User: The target is an XRE family transcriptional regulator from Anoxybacillus.

Target sequence: MKGVVNVNDIKAIISERIKQRLKQLNLKQKDLVEQTGQSKSTINKIVNGTVTPRVDLLIPISRVLDVSIDWLVANEKEVEHGGKMEEEIINMLRQVDEKKKVRIYFIILYILVLLNDKKK

Starting antibody Fv, with heavy (HC) and light (LC) chains each numbered sequentially: VH: EVQLVQSGAEVKKPGESLKISCKGSGYTFIDTAIGWVRQMPGKGLEWMGIIYPRVSTTRYSPSFQGQVTISADKSITTAYLQWSSLKASDTAMYYCARYNLGSGIQAFDLWGQGTLVTVSS VL: DIVMTQTPLSSPVTLGQPASISCRSSQSLLDSEGYTYLSWLQQRPGQPPRLLIYEVSNRFSGVPDRFSGSGAGTDFTLKISRVEAEDVGVYYCMQDTYEPPTFGGGTKVEIK

Folding the sequences together gives this model.
């Protein structure tokens, strides 16, 4: 039980950052729907923070909003001892096959974060 | 100057391929989308589909899905509409139109001059 | 698909007199965010369409103030307060609240 990330916190963080970026760009949910190809219901739930978006949705959303996935998930905080956690994530991703859809969501998220920012 | 300039009129035979172009200039191309609209002789307007150059997403009207291909080249700010095999029923005027995304005007606010496509045996 | 029905099909008008064009949608064009993406286009003879009104009632840049739009839900109106010779053409309403975008059948405005 301890060490479990609060899923509602993650949903809320992504929701607020999407809303912030939509406002900055003067875009609407309609723009996300049309440009990502996702259903109106799906986009609405993500924007309102009622579901955690799959990684395959974060990629196109980040492109429409012209931000990094790292920014969307608030991964700008310094990770203590920065290289160690990233190395562990990389090793985990190398062990995952392509048929595990749930794991693909988390793996794509961590790969995109690590590849954009880390060389160690 | 802000404009959309389309390629010239085409006279084709059934079964031939065709790719027509729409070049945007005087504005930031990737902050907008380009839609294609058909007007058959003496008829009204029909939305065919749209491309969002920033993300390369293309969406089609159900009536045109599989009938045409919409594409864009960001480096030359140009959108395309193409057929692999024209039919006589493709004879029409084809317009491109800019959908403005980021200015607070959510509408087709700029239109090309049109490309007349005539398909006859 | 949302059906857009325009009336009248033809509107012969005396110069200087008003014209009124109606557009009705098969369902409400108000989205869940409170926006209505209803536009009016003008197509003069031999010319491409041009935007007159966006988001129900906003005049596009360069459009004379004799053009006004109004409406809500399923019923929308374009008015020309004093028709001029240059206003001859076909007028279309268009919705893009819901995909696919759809046009009305057009209303021909002509001088009698």
């Amino acid at each position: 039980m301890k060490g479990v990330v609060n899923v509602n916190d993650i949903k809320a963080i992504i929701s607020e950052r999407i809303k912030q970026r939509l406002k900055q760009l003067n875009l609407k949910q309609k723009d996300l729907v049309e440009q990502t190809g996702q259903s109106k219901s799906t986009i609405n739930k993500i924007v309102n923070g009622t579901v955690t978006p799959r990684v395959d949705l974060l990629i196109p959303i980040s492109r429409v909003l012209d931000v990094s996935i790292d920014w969307l998930v608030a991964n700008e905080k310094e990770v203590e001892h920065g290289g160690k956690m990233e190395e562990e994530i990389i090793n985990m991703l190398r062990q995952v096959d392509e048929k595990k859809k749930v794991r693909i969501y988390f793996i794509i998220l961590y790969i995109l974060v690590l590849l954009n920012d880390k060389k160690k | 100057e802000v404009q959309l300039v389309q390629s010239g009129a085409e006279v084709k035979k059934p079964g031939e391929s065709l790719k027509i172009s729409c070049k945007g200039s005087g504005y930031t191309f990737i902050d907008t989308a380009i839609g294609w609209v058909r007007q058959m002789p003496g008829k009204g307007l029909e939305w065919m589909g749209i491309i969002y150059p920033r993300v390369s997403t293309t969406r089609y009207s159900p009536s045109f899905q599989g009938q045409v291909t919409i594409s864009a080249d960001k480096s030359i700010t140009t959108a395309y509409l193409q057929w692999s095999s024209l039919k006589a029923s493709d004879t029409a005027m084809y317009y491109c139109a800019r959908y403005n995304l980021g200015s607070g005007i959510q509408a087709f606010d700029l239109w090309g001059q049109g490309t007349l496509v005539t398909v006859s045996s | 698909d949302i059906v857009m029905t325009q009336t009248p099909l033809s509107s012969p008008v005396t110069l200087g007199q008003p014209a009124s064009i109606s557009c009705r949608s098969s369902q409400s064009l108000l989205d869940s965010e409170g926006y209505t993406y209803l536009s009016w286009l003008q197509q003069r003879p031999g010319q491409p369409p041009r935007l007159l009104i966006y988001e129900v009632s906003n005049r596009f840049s360069g459009v004379p103030d004799r053009f006004s739009g109004s409406g809500a839900g399923t019923d929308f109106t374009l008015k020309i307060s004093r028709v001029e010779a240059e206003d001859v053409g076909v007028y279309y309403c268009m919705q893009d609240t819901y995909e696919p975008p759809t046009f009305g059948g057009g209303t021909k405005v002509e001088i009698k």

All structures and binding effects here come from computation, not measurement.

True or false: HC p.Arg59Met would boost affinity for the target.

Advisor: False; predicted affinity goes down. In the parent, Arg59 of CDR-H2 rests against target Glu34. The mutant cannot be placed reliably, but methionine may lose a useful attraction to that acidic side chain.

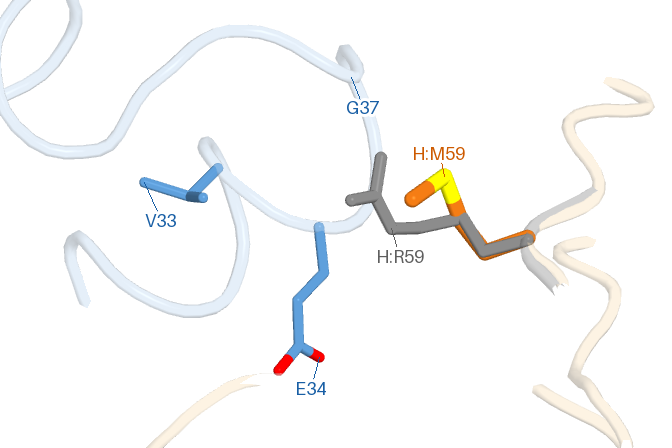
HC p.Arg59Met is overlaid on the parent's pose near target Val33, Glu34 and Gly37, with the old side chain gray, the new orange and target residues blue. Each close-up shows one of several predicted models, with close polar atoms joined by dashes; some don't hold up in repeat predictions, and the text doesn't count them.

User: Is it correct to say that LC p.Tyr37Phe outperforms the parent?

Advisor: Incorrect; it is predicted to underperform. Tyr37 in CDR-L1 lies against target Lys30. Phenylalanine keeps the ring, which suggests the hydroxyl matters, though no dependable pose shows how.

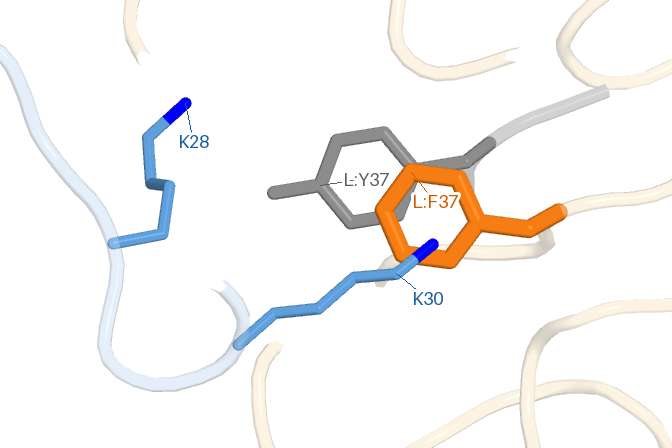
LC p.Tyr37Phe appears with target Lys28 and Lys30.

User: In which direction does HC p.Gln106Trp push binding?

Advisor: Downward, by prediction. Gln106 in CDR-H3 hydrogen-bonds to target Asp31. Tryptophan's placement is uncertain; its rigid double ring may be unable to offer the same bond.

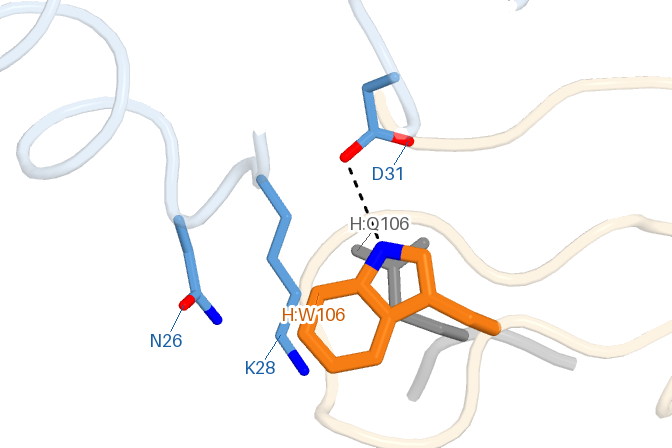
HC p.Gln106Trp appears with target Asn26, Lys28 and Asp31.

User: Does binding survive HC p.Leu101Pro intact?

Advisor: Yes, and predicted binding improves greatly. Leu101 in CDR-H3 only grazes target Asn26, Leu27, Asp31 and Gln35, whereas proline settles against Leu27 and Asp31. New hydrogen bonds join HC Tyr99 to target Asp31 and the HC Gly102 backbone to target Asn26, although LC Asp96 now sits near the like-charged target Glu34. Proline probably holds the loop in a shape that suits this surface. This mutant becomes the parent.

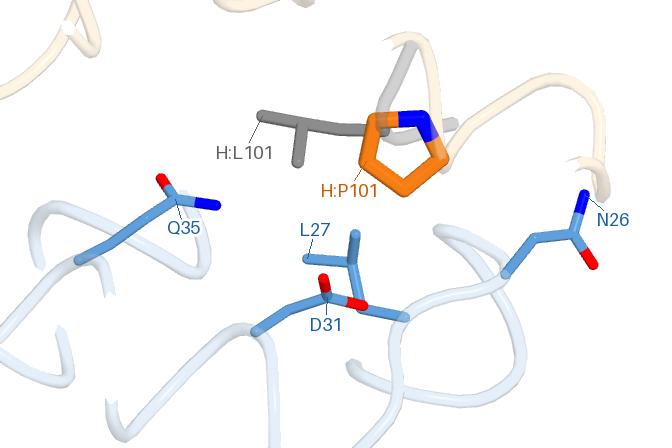
HC p.Leu101Pro is shown with target Asn26, Leu27, Asp31 and Gln35.

User: True or false: HC p.Val55Leu/LC p.Asp96Thr would boost affinity.

Advisor: False; computed affinity falls. HC Val55 in CDR-H2 contacts target Arg63 and Val64, and leucine trades Val64 for Pro60. In CDR-L3, threonine keeps Asp96's backbone hydrogen bond to target Lys30 but loses the salt bridge. HC Arg54's salt bridge to target Asp66 and HC Gln106's bond to the target Asn26 backbone also disappear. Neither mutation can be blamed alone.

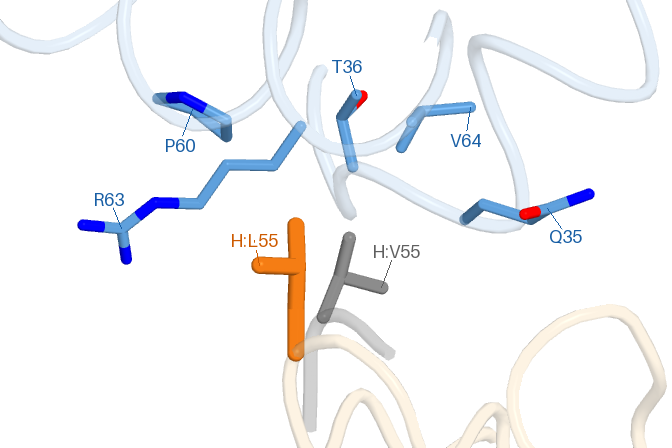
HC p.Val55Leu is shown, with the parent overlaid on the new pose, near target Gln35, Thr36, Pro60, Arg63 and Val64.

User: Is it correct that HC p.Tyr52Arg/LC p.Tyr98His binds better than the parent?

Advisor: Incorrect; it is predicted to do far worse. HC Tyr52 in CDR-H2 hydrogen-bonds to target Glu34 and leans on Glu34 and Gln35, while LC Tyr98 in CDR-L3 meets target Lys40. No trustworthy pose emerges; losing either tyrosine's packing could be responsible.

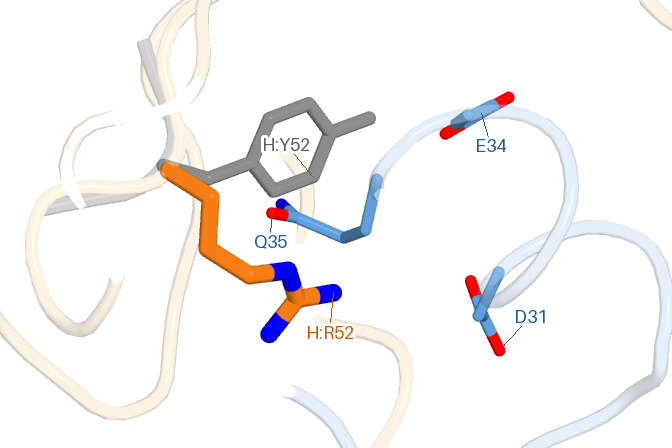
HC p.Tyr52Arg appears with target Asp31, Glu34 and Gln35.

User: Which way does HC p.Tyr52Phe/p.Tyr99Thr push binding?

Advisor: Sharply downward in the model. Phenylalanine lacks the hydroxyl that Tyr52 offers target Glu34, and threonine is probably too short to keep Tyr99's hydrogen bond from CDR-H3 to target Asp31. The mutant's geometry is unresolved, and the two effects cannot be separated.

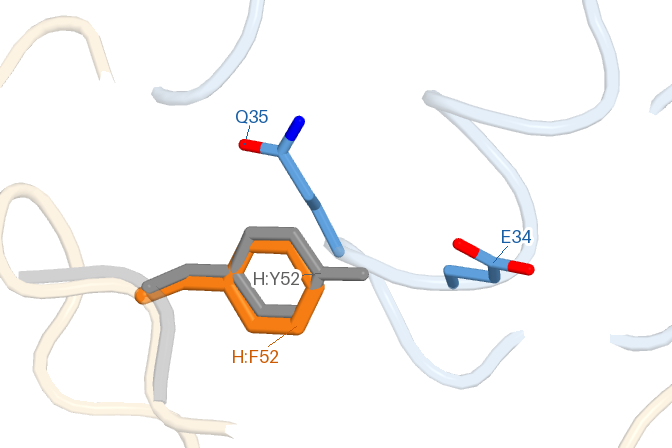
HC p.Tyr52Phe is overlaid on the parent's pose beside target Glu34 and Gln35.

User: Does binding survive HC p.Arg54Thr/LC p.Asp96Phe intact?

Advisor: No, it is expected to weaken greatly. In the parent, HC Arg54 in CDR-H2 forms a salt bridge with target Asp66, as does LC Asp96 with target Lys30. Neutral replacements can make neither, a plausible cost, though the mutant has no reliable structure to confirm it.

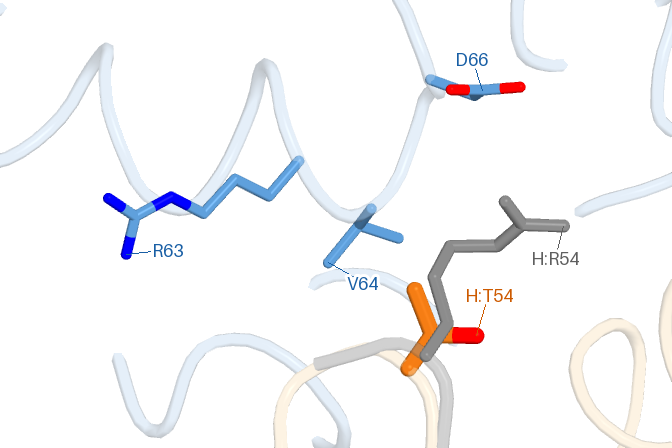
HC p.Arg54Thr is overlaid on the parent's pose beside target Arg63, Val64 and Asp66.

User: True or false: HC p.Gly102Arg would raise affinity.

Advisor: True, predicted affinity goes up. This CDR-H3 position keeps its backbone hydrogen bond to target Asn26, and arginine adds contact with target Leu25. No salt bridge appears, so the benefit likely comes from packing by the long side chain. This mutant is now the parent.

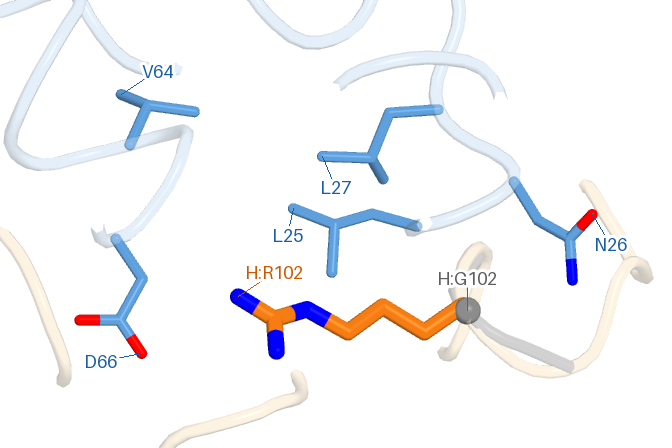
HC p.Gly102Arg is shown with target Leu25, Asn26, Leu27, Val64 and Asp66.

User: Is it correct to say that LC p.Thr97Ser outperforms the parent?

Advisor: Incorrect; predicted performance is on par. Either residue at this CDR-L3 position only brushes target Lys30, so the methyl group seems dispensable. Elsewhere, LC Glu33 swaps its hydrogen bond to target Gln29 for one to the Lys30 backbone and gains contact with Lys28. The parent keeps threonine.

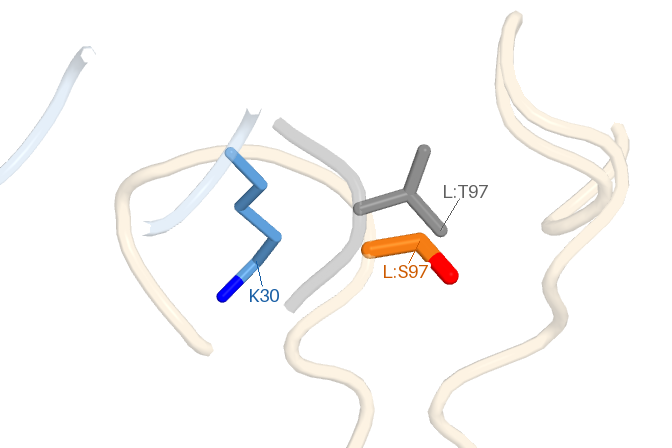
LC p.Thr97Ser appears with target Lys30.

User: In which direction does HC p.Pro101Gln push binding?

Advisor: Downward, as modelled. Glutamine retains proline's contact with target Leu27 but not Asp31, and HC Tyr99's hydrogen bond moves from target Asp31 to Lys30. With leucine and glutamine both trailing proline, the constrained ring looks like the useful feature.

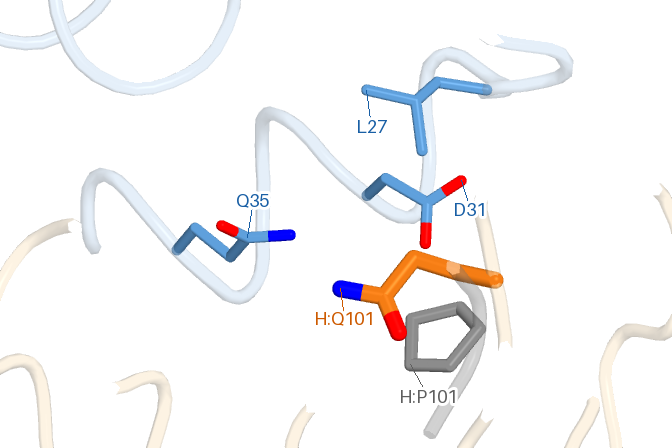
HC p.Pro101Gln appears with target Leu27, Asp31 and Gln35.

User: Does binding survive HC p.Tyr52Ala/p.Arg54His intact?

Advisor: No, predicted binding weakens severely. Alanine hardly reaches target Glu34 and Gln35, which tyrosine held, and histidine gives up arginine's salt bridge with target Asp66 to lie against Ile59, Pro60 and Arg63. The antibody shifts, breaking HC Val55's packing and HC Thr57's hydrogen bond. HC Ile30 now engages target Gln35 and Arg63, and HC Asp31 pairs with that arginine, apparently without compensating.

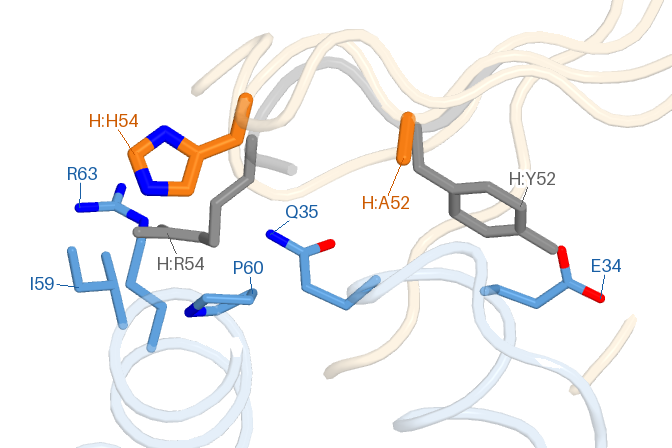
HC p.Tyr52Ala/p.Arg54His is shown, with the parent overlaid on the new pose, near target Glu34, Gln35, Ile59, Pro60 and Arg63.

User: True or false: HC p.Ser103Thr would boost affinity.

Advisor: False; computed affinity stays level. Both residues merely skim target Asn26 from CDR-H3, probably leaving the extra methyl little to do. HC Pro101 loses contact with target Asp31 at no evident cost. The parent keeps serine.

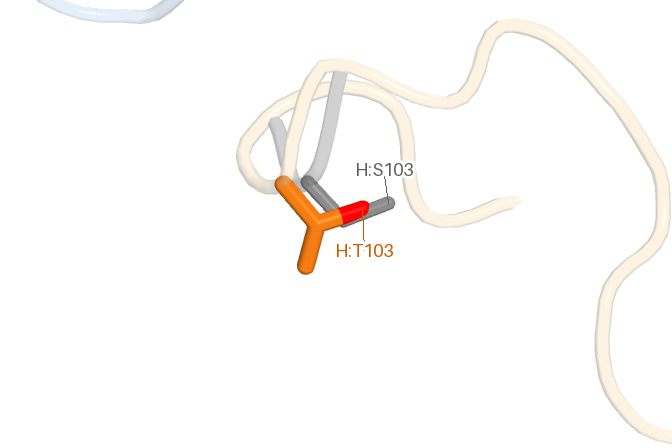
HC p.Ser103Thr is shown with no target residue near enough to draw.

User: Is it correct that HC p.Thr57Leu/LC p.Asp96Glu outperforms the parent?

Advisor: Incorrect; it is expected to underperform. Leucine in CDR-H2 still touches target Gln35 but lacks the hydroxyl for threonine's bond to that residue's backbone. LC Glu96 keeps the backbone bond to target Lys30 yet loses the salt bridge, while HC Tyr99 gains a bond to that lysine. Either mutation could account for the decline.

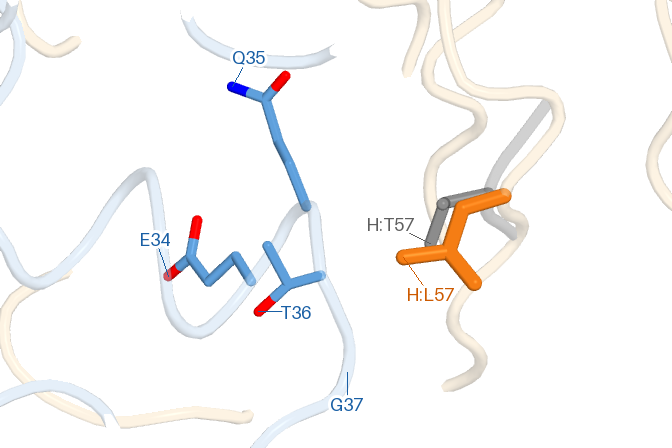
HC p.Thr57Leu appears with target Glu34, Gln35, Thr36 and Gly37.

User: Which way does HC p.Gln106Tyr/LC p.Asp96Asn push binding?

Advisor: Upward, by prediction. HC Tyr106 drops glutamine's bond to the target Asn26 backbone, but keeps the one to Asp31 and packs along Lys28, Lys30 and Asp31. Its hydroxyl may supply what tryptophan could not. LC Asn96 retains the backbone bond to target Lys30, shedding both the salt bridge and the like-charge pairing with Glu34.

Nearby, HC Arg102 reaches target Leu27, LC Tyr37 meets target Lys28 and the LC Thr97 backbone bonds to target Lys30, while HC Tyr99 releases target Asp31. Credit belongs to the pair, and both mutations enter the parent.

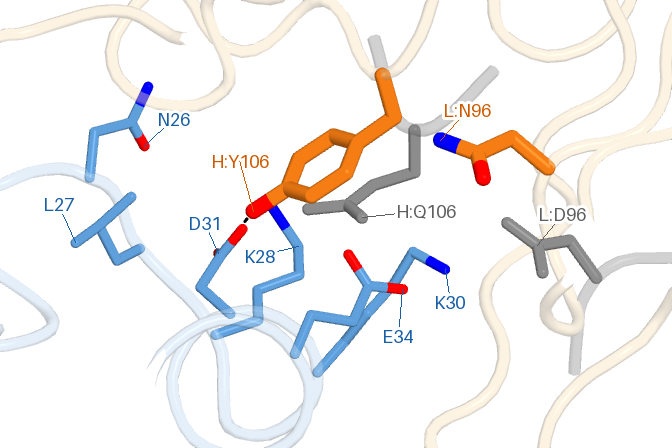
HC p.Gln106Tyr/LC p.Asp96Asn is shown with target Asn26, Leu27, Lys28, Lys30, Asp31 and Glu34.

User: Does binding survive HC p.Gly104Leu intact?

Advisor: No, modelled binding weakens. Leucine presses on target Asn26, which glycine scarcely reaches, but HC Arg102 loses its packing against target Leu27, as does LC Glu33 against target Gln29. CDR-H3 may need glycine's small size or flexibility here.

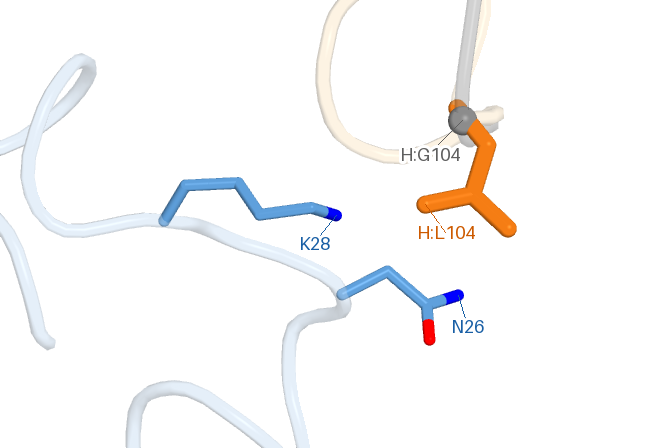
HC p.Gly104Leu appears with target Asn26 and Lys28.

User: Which design ranks best, and what does this target want from a binder?

Advisor: The best carries HC p.Leu101Pro/p.Gly102Arg/p.Gln106Tyr and LC p.Asp96Asn. It is predicted to bind far better than the start, with a confidently modelled interface.

Its sequence: VH: EVQLVQSGAEVKKPGESLKISCKGSGYTFIDTAIGWVRQMPGKGLEWMGIIYPRVSTTRYSPSFQGQVTISADKSITTAYLQWSSLKASDTAMYYCARYNPRSGIYAFDLWGQGTLVTVSS VL: DIVMTQTPLSSPVTLGQPASISCRSSQSLLDSEGYTYLSWLQQRPGQPPRLLIYEVSNRFSGVPDRFSGSGAGTDFTLKISRVEAEDVGVYYCMQNTYEPPTFGGGTKVEIK

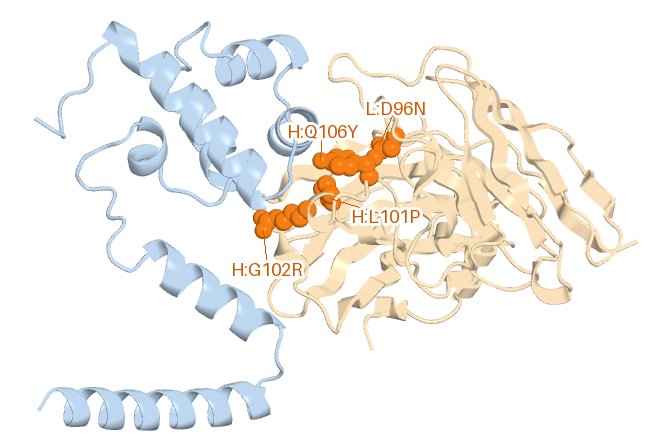
The whole final complex shows the target in pale blue, the binder in pale orange and side chains differing from the start as orange spheres.

The predictions favor a CDR-H3 fitted to the target stretch from Leu25 to Asp31: rigid proline at HC 101, long arginine at 102 and glycine at 104. They also favor a hydrogen-bonding aromatic at HC 106 together with neutral asparagine at LC 96, a combination that manages without the salt bridge to target Lys30. LC Tyr37, beside target Lys28 and Lys30, does better with its hydroxyl.

In CDR-H2, they favor keeping Tyr52 and Arg59 against target Glu34, Thr57 bonded to target Gln35, compact Val55 against target Arg63 and Val64, and positive Arg54 opposite target Asp66. Except for Arg59, that evidence comes from paired mutations.

Conservative swaps at HC 103 and LC 97 make little predicted difference. The changes to avoid are those that strip CDR-H2 of its polar contacts, replace the proline at HC 101, put leucine's bulk at HC 104 or place tryptophan at HC 106.